Designing an antibody Fv against a bacterial ABM domain-containing protein

The target was a bacterial ABM domain-containing protein: MTVSVLLEGTLKDGERDGFTALLTEKFKLTKTFDGFQTIDLTYNVEDPNNWVITELWDSKEDYEKYLKFRQEDGTLDDVASVCASGPSVRIFDIVDTSS

The starting Fv, with VH and VL each numbered sequentially, was: VH: QVQLTESGPGLVAPSQSLSITCTVSGFSLTSLSVHWVRQPPGKGLEWLVVIGWGGLTNYNSALKSRLSISKDNSKSQVFLKMNSLQTDDTAMYYCARLSFLDYWGQGTTLTVSS VL: DIELTQSPATLSVTPGDSVSLSCRASQSVDSRLHWYQQKSHESPRLLIKYASVLESGIPSRFSGSGSGTDFTLSINSVETEDFGMYFCQQNLNYPSTFGGGTKLEIK

The predicted pose of the binder on its target:
Amino acid sequence: MTVSVLLEGTLKDGERDGFTALLTEKFKLTKTFDGFQTIDLTYNVEDPNNWVITELWDSKEDYEKYLKFRQEDGTLDDVASVCASGPSVRIFDIVDTSS
Amino acid sequence: QVQLTESGPGLVAPSQSLSITCTVSGFSLTSLSVHWVRQPPGKGLEWLVVIGWGGLTNYNSALKSRLSISKDNSKSQVFLKMNSLQTDDTAMYYCARLSFLDYWGQGTTLTVSS
Amino acid sequence: DIELTQSPATLSVTPGDSVSLSCRASQSVDSRLHWYQQKSHESPRLLIKYASVLESGIPSRFSGSGSGTDFTLSINSVETEDFGMYFCQQNLNYPSTFGGGTKLEIK
């Protein structure tokens, strides 16, 4: 079952350009993973250090395999090290509201 | 203030099991990873295991059959268990945060002796 | 496993000397190489992360350089509090591994 993933946090001052560059590069490989659908890095228009990555994956299991890969390559700790708060992840079932 | 504090039994007989707790403050276990590292007396450092902020684990393959790690995010505690202890498991056991280990606990000594 | 080889095993110096400590990896670790100081009866302390980034609160006399397989920790004008053990660590591949250490001691 397709899941929506929210990964969010707030950066330390001065980290935004490096964070954007890191994720731009990392997302190239992310898009090749089984079960990947979409990924977007967003910044809060009222707090430029506050970020959310929104993602769609074919299943929770597919996302967790990807997350384990990013733990193993050090990306999760790299992200954590530049955050003033977070990161945190939440995984959601999608409800069809298109009627 | 970031702090990590290990607590454990101190002295354990061979073949028994070890349980050590790392209590953290100044950061959330939902945001940062915690690693376990040990140091035998007068020797170097050996990485044991990590539990990531999302709950995923990686084990040192040489010890994987004897180790388990878990955590309680609400209590700010990480738990290390090791089975089938031998005298060469005698060491200082540290918990530390992030994969580049920016903060370390004071360590807890485990002595495995009959 | 990625093996880290530190040299020299022991380095004897007089306070005020400048020194360099070497860490060589058995394969490339890119820049995922970190340096620690451990004084007698203390926990290790992070000095340098990602080969060259000075950790907050560490004196500027410490610096790191290198990438790939060859890394250097430098201490300009060693002070008496700098004596102790120094370890390198890689976190590119699991298991994370440490070098055997360099002892910095007073001459």

All structures and changes in binding described here were predicted by computation, and none was measured.

The first step changed VH Ser99 to Gly, in CDR-H3, and the variant ranked about level with the starting design. Serine had packed against the target's helical Asp77 and hydrogen bonded to it through both side chain and backbone. Glycine kept only the backbone bond, while VH Leu98 gained contact with target Ser81. The serine hydroxyl therefore seemed dispensable. The starting design remained the current lead.

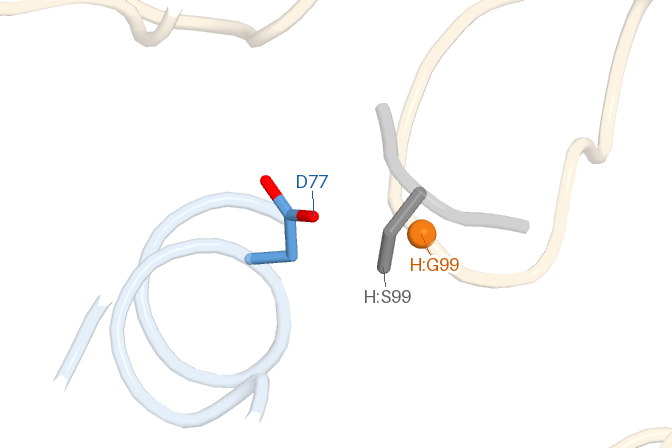
VH Ser99 to Gly beside target Asp77, with the old side chain in gray, the new one in orange and target residues in blue. The close-ups each come from a single predicted structure, whose polar contacts are dashed; the text follows the consensus of the predictions, so the two can differ.

With VH Val50 to Tyr, in CDR-H2, computed binding was essentially unchanged. Valine had only grazed target Gln71, whereas tyrosine packed on Gln71 and Glu72 and hydrogen bonded to the latter. Nearby, VH Trp53 gained target Leu67 but lost Leu7, Leu76 and Pro87. The gains and losses may have cancelled, and the substitution was dropped.

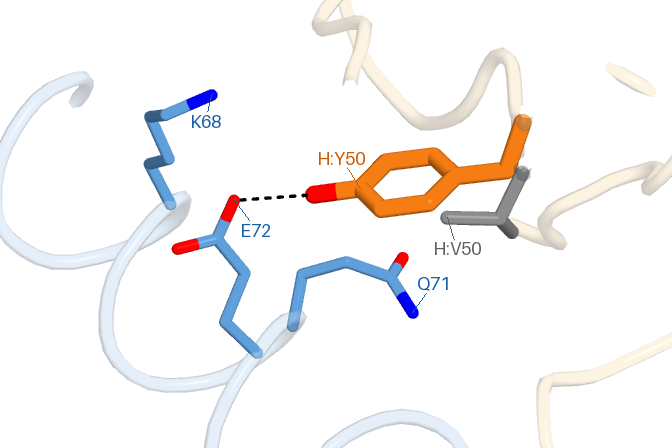
VH Val50 to Tyr, with target Lys68, Gln71 and Glu72.

Next came VH Gly54 to Gln, also in CDR-H2, and computed binding went up. Glycine had made no lasting contact, but glutamine reached Val89 on a target strand. Although its tip is polar, glutamine has methylene groups that can lie against a hydrophobic residue, and this added packing probably explained the gain. The variant became the current lead.

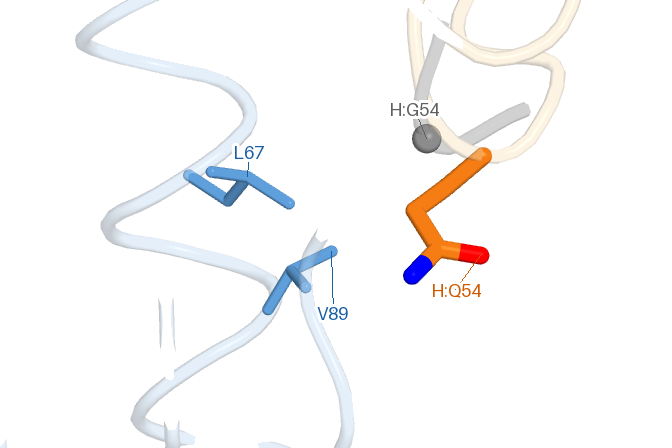
VH Gly54 to Gln, with target Leu67 and Val89.

VH Ser99 to Ala scored above that lead. Alanine gave up the side-chain hydrogen bond to target Asp77 but kept the backbone bond and, unlike glycine, the packing. VH Ser31 also gained a hydrogen bond to the backbone of target Gly86, and VL Tyr94 gained packing on target Gln71. A methyl group apparently supplied useful contact without the cost of stripping water from a hydroxyl. Ala99 joined Gln54 in the current lead.

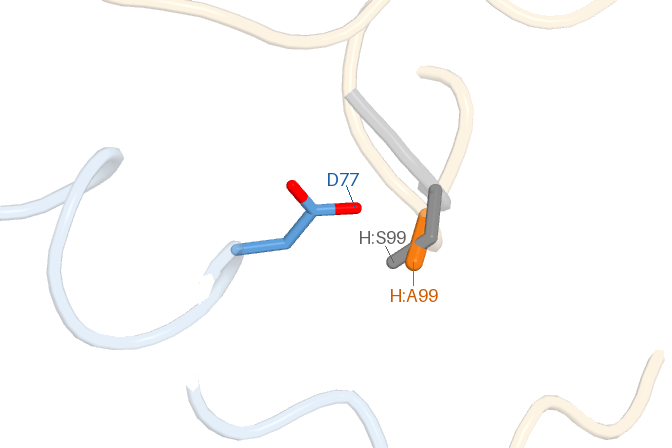
VH Ser99 to Ala, with target Asp77.

Changing VL Leu92 to Pro, in CDR-L3, sent computed binding far down. Leucine had only brushed target Glu72 and Asp73, and proline only brushed Gly74, yet the binder shifted on the target. VH Ser31 moved its hydrogen bond from target Gly86 to Pro87, while the bonds from VH His35 to target Asp77 and from VH Trp53 to the backbone of target Leu76 disappeared. Proline restricts the backbone and lacks an amide hydrogen, so it may have reshaped the loop and disturbed the fit from a distance. It was not kept.

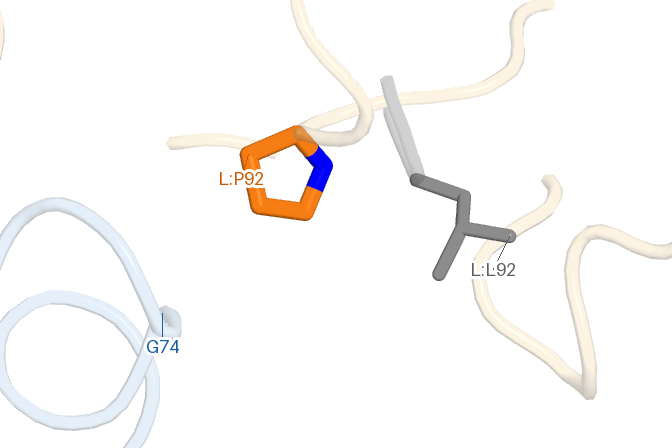
VL Leu92 to Pro near target Gly74, with the old binder laid onto the new pose.

The following step combined VH Ser33 to Ala, VL Asn91 to Val, VL Leu92 to Phe and VL Tyr94 to His, and it ranked lower than the current lead. Alanine in CDR-H1 could not make serine's hydrogen bond to target Asp77. Histidine still packed on target Glu72 but lost tyrosine's packing on Gln71 and its bond to that residue's backbone. VL positions 91 and 92 stayed marginal, and VH Trp53 came away from target Leu76. The lost polar contacts were a plausible cause, but no single substitution could be blamed, and all were discarded.

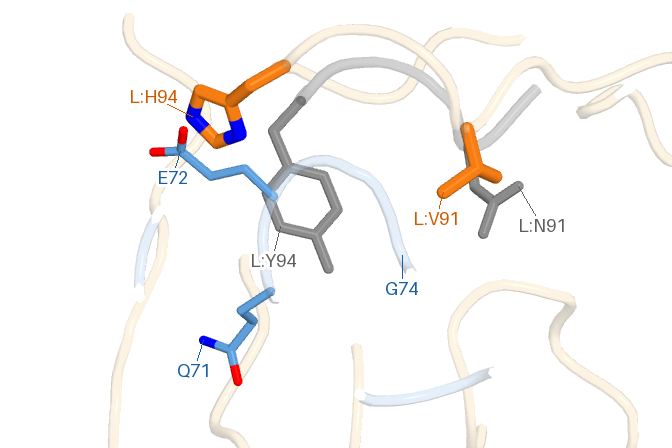
VL Tyr94 to His and VL Asn91 to Val, with target Gln71, Glu72 and Gly74.

VH Leu56 to Phe, in CDR-H2, also ranked worse. Leucine had packed on Leu67 and Lys68 of a target helix, with its backbone bonded to Gln71. Phenylalanine kept all of this and added packing on Glu64 and Gln71. However, the hydrogen bonds from VH His35 to target Asp77 and from VH Trp53 to target Leu76 were lost, and VH Ser31 again switched partners. The rigid ring may have enlarged its own contact at the expense of the surrounding fit, and leucine stayed.

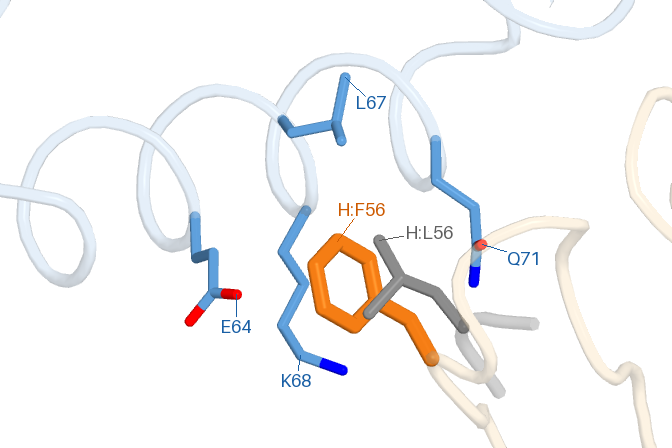
VH Leu56 to Phe, with target Glu64, Leu67, Lys68 and Gln71.

When VL Asn91 was changed to His, computed binding went down. Asparagine had lain at the fringe of target Glu72, Asp73 and Gly74, and histidine lay just as loosely by Asp73, Gly74 and Asp78. VH Trp53 and Gln54 gained some packing, while VH His35 lost its bond to target Asp77. These small shifts did not clearly explain the decline. The current lead was unchanged.

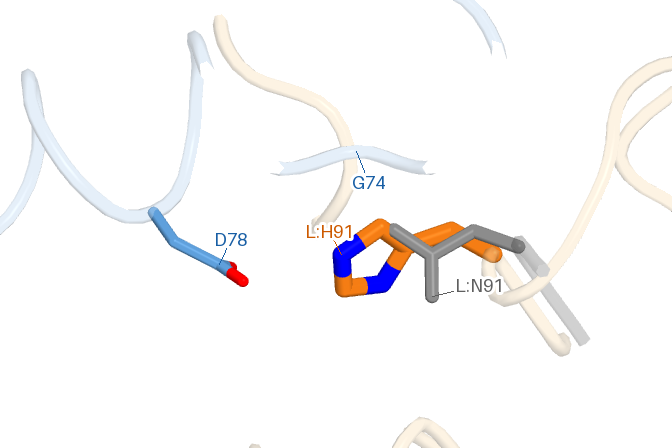
VL Asn91 to His, with target Gly74 and Asp78.

A variant carrying VH Ser33 to Pro, VH Phe100 to Trp, VL Arg32 to Thr and VL Tyr50 to Phe scored far below the current lead. It could not be placed reliably on the target, so only the old contacts offered clues. VL Arg32 had formed a salt bridge with target Asp78, and VL Tyr50 had packed on and hydrogen bonded to the same residue. Threonine has no charge and phenylalanine no hydroxyl, so neither could reproduce those polar contacts. VH Ser33 had bonded to target Asp77, and VH Phe100 had packed on Ser81. Removing partners of both aspartates was a likely, though unproven, cause, and the set was rejected.

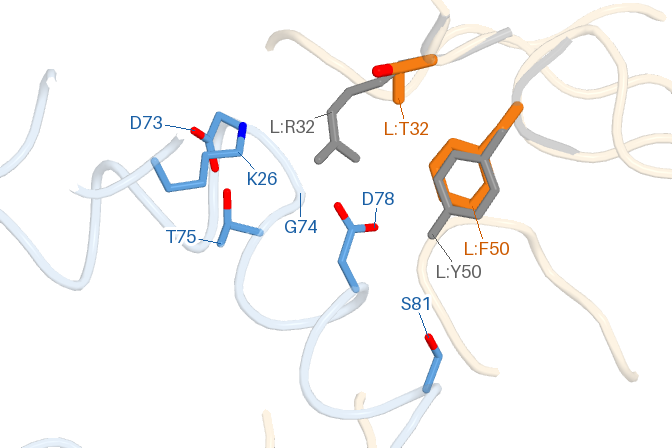
VL Arg32 to Thr and VL Tyr50 to Phe, laid onto the earlier design's pose, with target Lys26, Asp73, Gly74, Thr75, Asp78 and Ser81.

Another step brought together VH Ser31 to Thr, VH Trp53 to Leu, VH Asn58 to Thr and VH Ala99 to Gly, and computed binding rose sharply. Thr31 exchanged a hydrogen bond to target Gly86 for packing along Gly86, Pro87 and Ser88. Tryptophan had spread over target Leu7, Leu76, Pro87 and Ser88, whereas the smaller Leu53 rested on Leu67. Thr58 lost the bond to target Gln71 but kept the one to Glu72 and packed there, and Gly99 retained only its backbone bond to Asp77.

Around these substitutions, VH Gln54 gained a hydrogen bond to target Glu64 and packing on Leu67 and Val89, while VH Ser33 and His35 let go of target Asp77. Removing the bulky indole may have let CDR-H2 settle more favorably against the helix, but the credit belonged to the set as a whole. All four were carried forward in the new current lead.

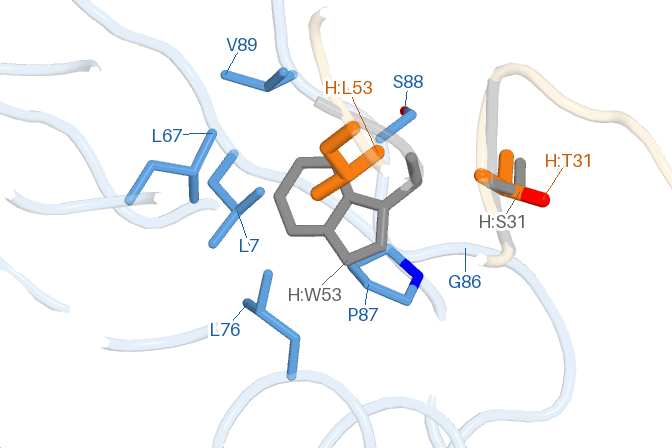
VH Trp53 to Leu and VH Ser31 to Thr, with the old binder laid onto the new pose and target Leu7, Leu67, Leu76, Gly86, Pro87, Ser88 and Val89.

VH Ser33 to Pro, now made alone, ranked neither clearly higher nor lower. In this lead serine scarcely reached target Asp77, and the same was true of proline, so there was apparently little to lose. That tolerance did not necessarily apply to the earlier lead, where serine still made a hydrogen bond. Serine was retained.

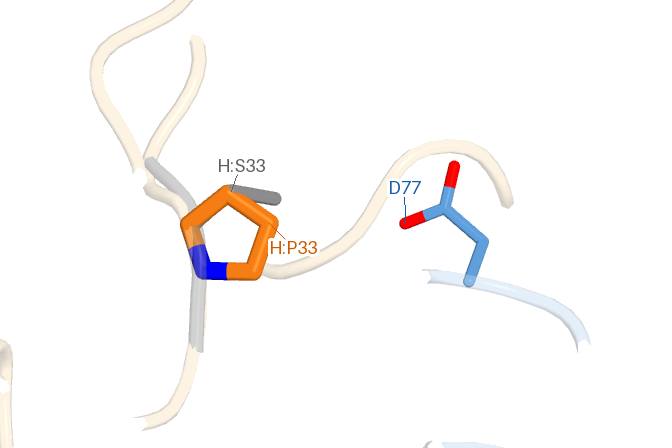
VH Ser33 to Pro, with target Asp77.

With VH Gly99 to Tyr, the design ranked far worse. Tyrosine preserved the backbone bond to target Asp77 and added packing, and VH Ser33 regained its bond to that residue. But VH Leu53 lost target Leu67, VH Gln54 lost its bond to Glu64, and VH Leu98 lost Ala80. Since serine, alanine and glycine had all been accommodated here, the ring was probably too large to fit without displacing other contacts. Glycine stayed.

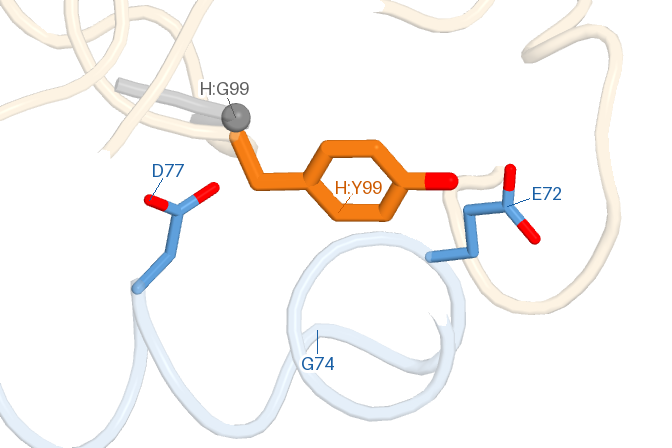
VH Gly99 to Tyr, with target Glu72, Gly74 and Asp77.

The combination of VH Ser33 to Gln, VH Gly52 to Pro, VL Tyr50 to Ser and VL Leu92 to Gly scored far below the current lead. The clearest local change was in CDR-L2, where the short serine lost both the packing and the hydrogen bond that tyrosine had made with target Asp78. The other three positions barely met the target before or after. VH Leu53 and Gln54 also came off target Leu67, perhaps because proline altered CDR-H2. Either disturbance could have contributed, and nothing was kept.

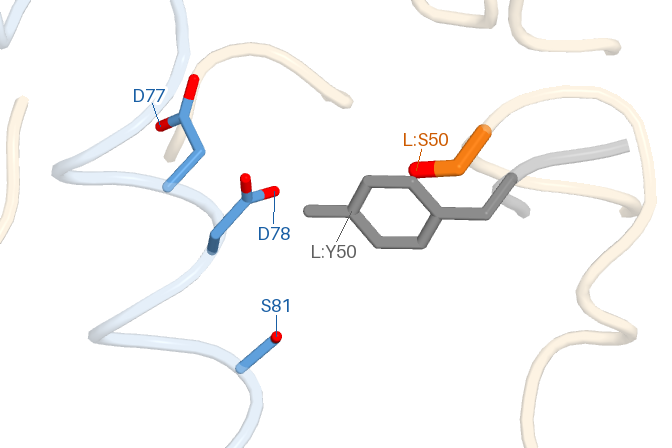
VL Tyr50 to Ser, with target Asp77, Asp78 and Ser81.

Computed binding also fell steeply with VH Leu56 to Phe, VH Gly99 to Gln, VL Tyr50 to Thr and VL Leu92 to Ser. Phe56 again extended to target Glu64, and Gln99 added packing on Asp77, but VL Thr50 had no lasting hold on Asp78 and VL Ser92 drifted out of contact. VH Gln54 lost target Leu67. The result agreed with earlier signs against bulk at VH 56 and 99 and against replacing VL Tyr50, without separating their effects. The current lead stood.

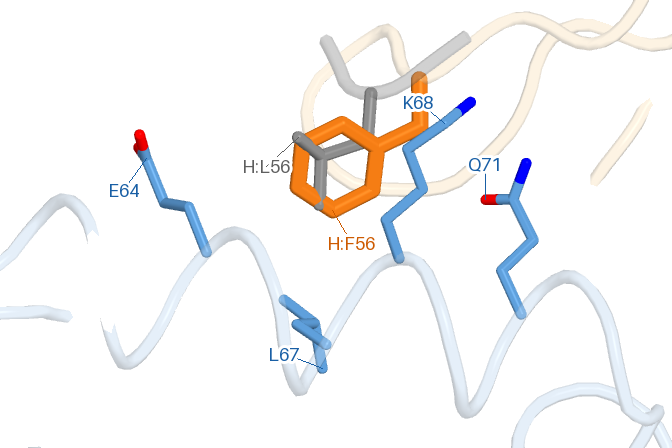
VH Leu56 to Phe, with target Glu64, Leu67, Lys68 and Gln71.

A step made up of VH Thr31 to Phe, VH Leu56 to Glu, VH Leu98 to Trp and VH Gly99 to Asn ranked far lower. No trustworthy pose emerged, so the new contacts were unknown. Large rings had replaced the side chains resting on target Gly86 to Ser88 and on Ala80, a charge had replaced the leucine against target Leu67, and position 99 had grown again. Crowding and lost hydrophobic contact were both possible explanations, and the variant was set aside.

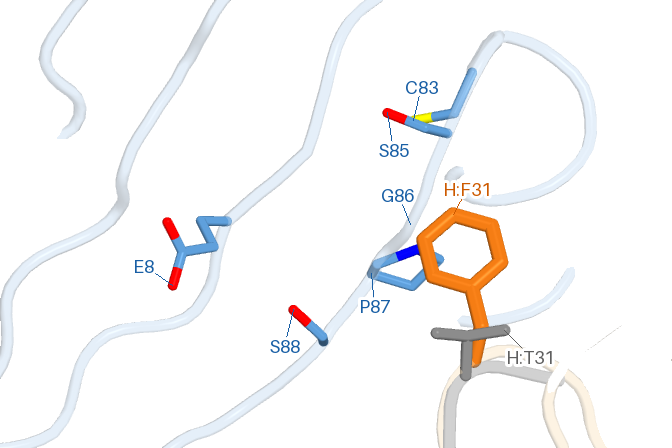
VH Thr31 to Phe, laid onto the earlier design's pose, with target Glu8, Cys83, Ser85, Gly86, Pro87 and Ser88.

The best design overall carried VH Ser31 to Thr, Trp53 to Leu, Gly54 to Gln, Asn58 to Thr and Ser99 to Gly, with VL unchanged. It ranked far better than the start, and its interface was predicted with confidence.

Its sequence was: VH: QVQLTESGPGLVAPSQSLSITCTVSGFSLTTLSVHWVRQPPGKGLEWLVVIGLQGLTTYNSALKSRLSISKDNSKSQVFLKMNSLQTDDTAMYYCARLGFLDYWGQGTTLTVSS VL: DIELTQSPATLSVTPGDSVSLSCRASQSVDSRLHWYQQKSHESPRLLIKYASVLESGIPSRFSGSGSGTDFTLSINSVETEDFGMYFCQQNLNYPSTFGGGTKLEIK

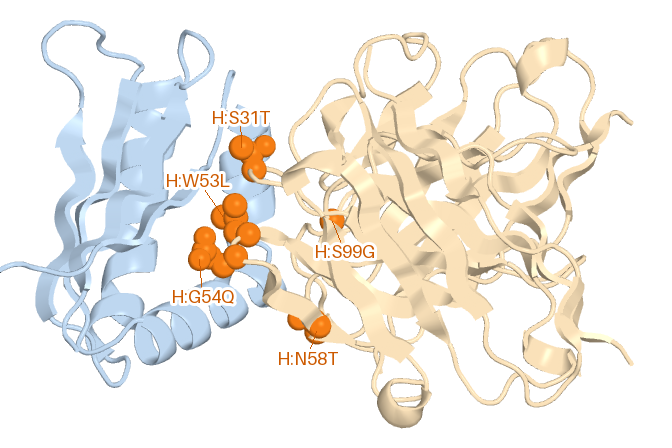
The final complex, with the target in pale blue, the binder in pale orange and side chains that differ from the start as orange spheres.

The predictions favored moderately sized side chains along the target helix running from Glu64 to Glu72. Leucines at VH 53 and 56 covered target Leu67, and the backbone of VH 56 and 57 bonded to Gln71 and Lys68. Glutamine at VH 54, beneficial on its own, ended up bonded to Glu64 and packed on Leu67, Val89 and Ile91. Threonines at VH 58 and 31 met target Glu72 and the Gly86 to Ser88 stretch, although their individual worth was untested.

At the target's acidic pair, the predictions favored glycine or alanine at VH 99, with its backbone bonded to Asp77, flanked by hydrophobic VH Leu98 and Phe100 on target Ala80 and Ser81. Asp78 was held by the positive charge of VL Arg32 and the ring and hydroxyl of VL Tyr50. Every variant that replaced these partners fared far worse, though always alongside other substitutions. The changes to avoid, by these predictions, were bulk at VH 99, phenylalanine at VH 56, proline at VL 92, histidine at VL 91 and loss of the partners of target Asp78.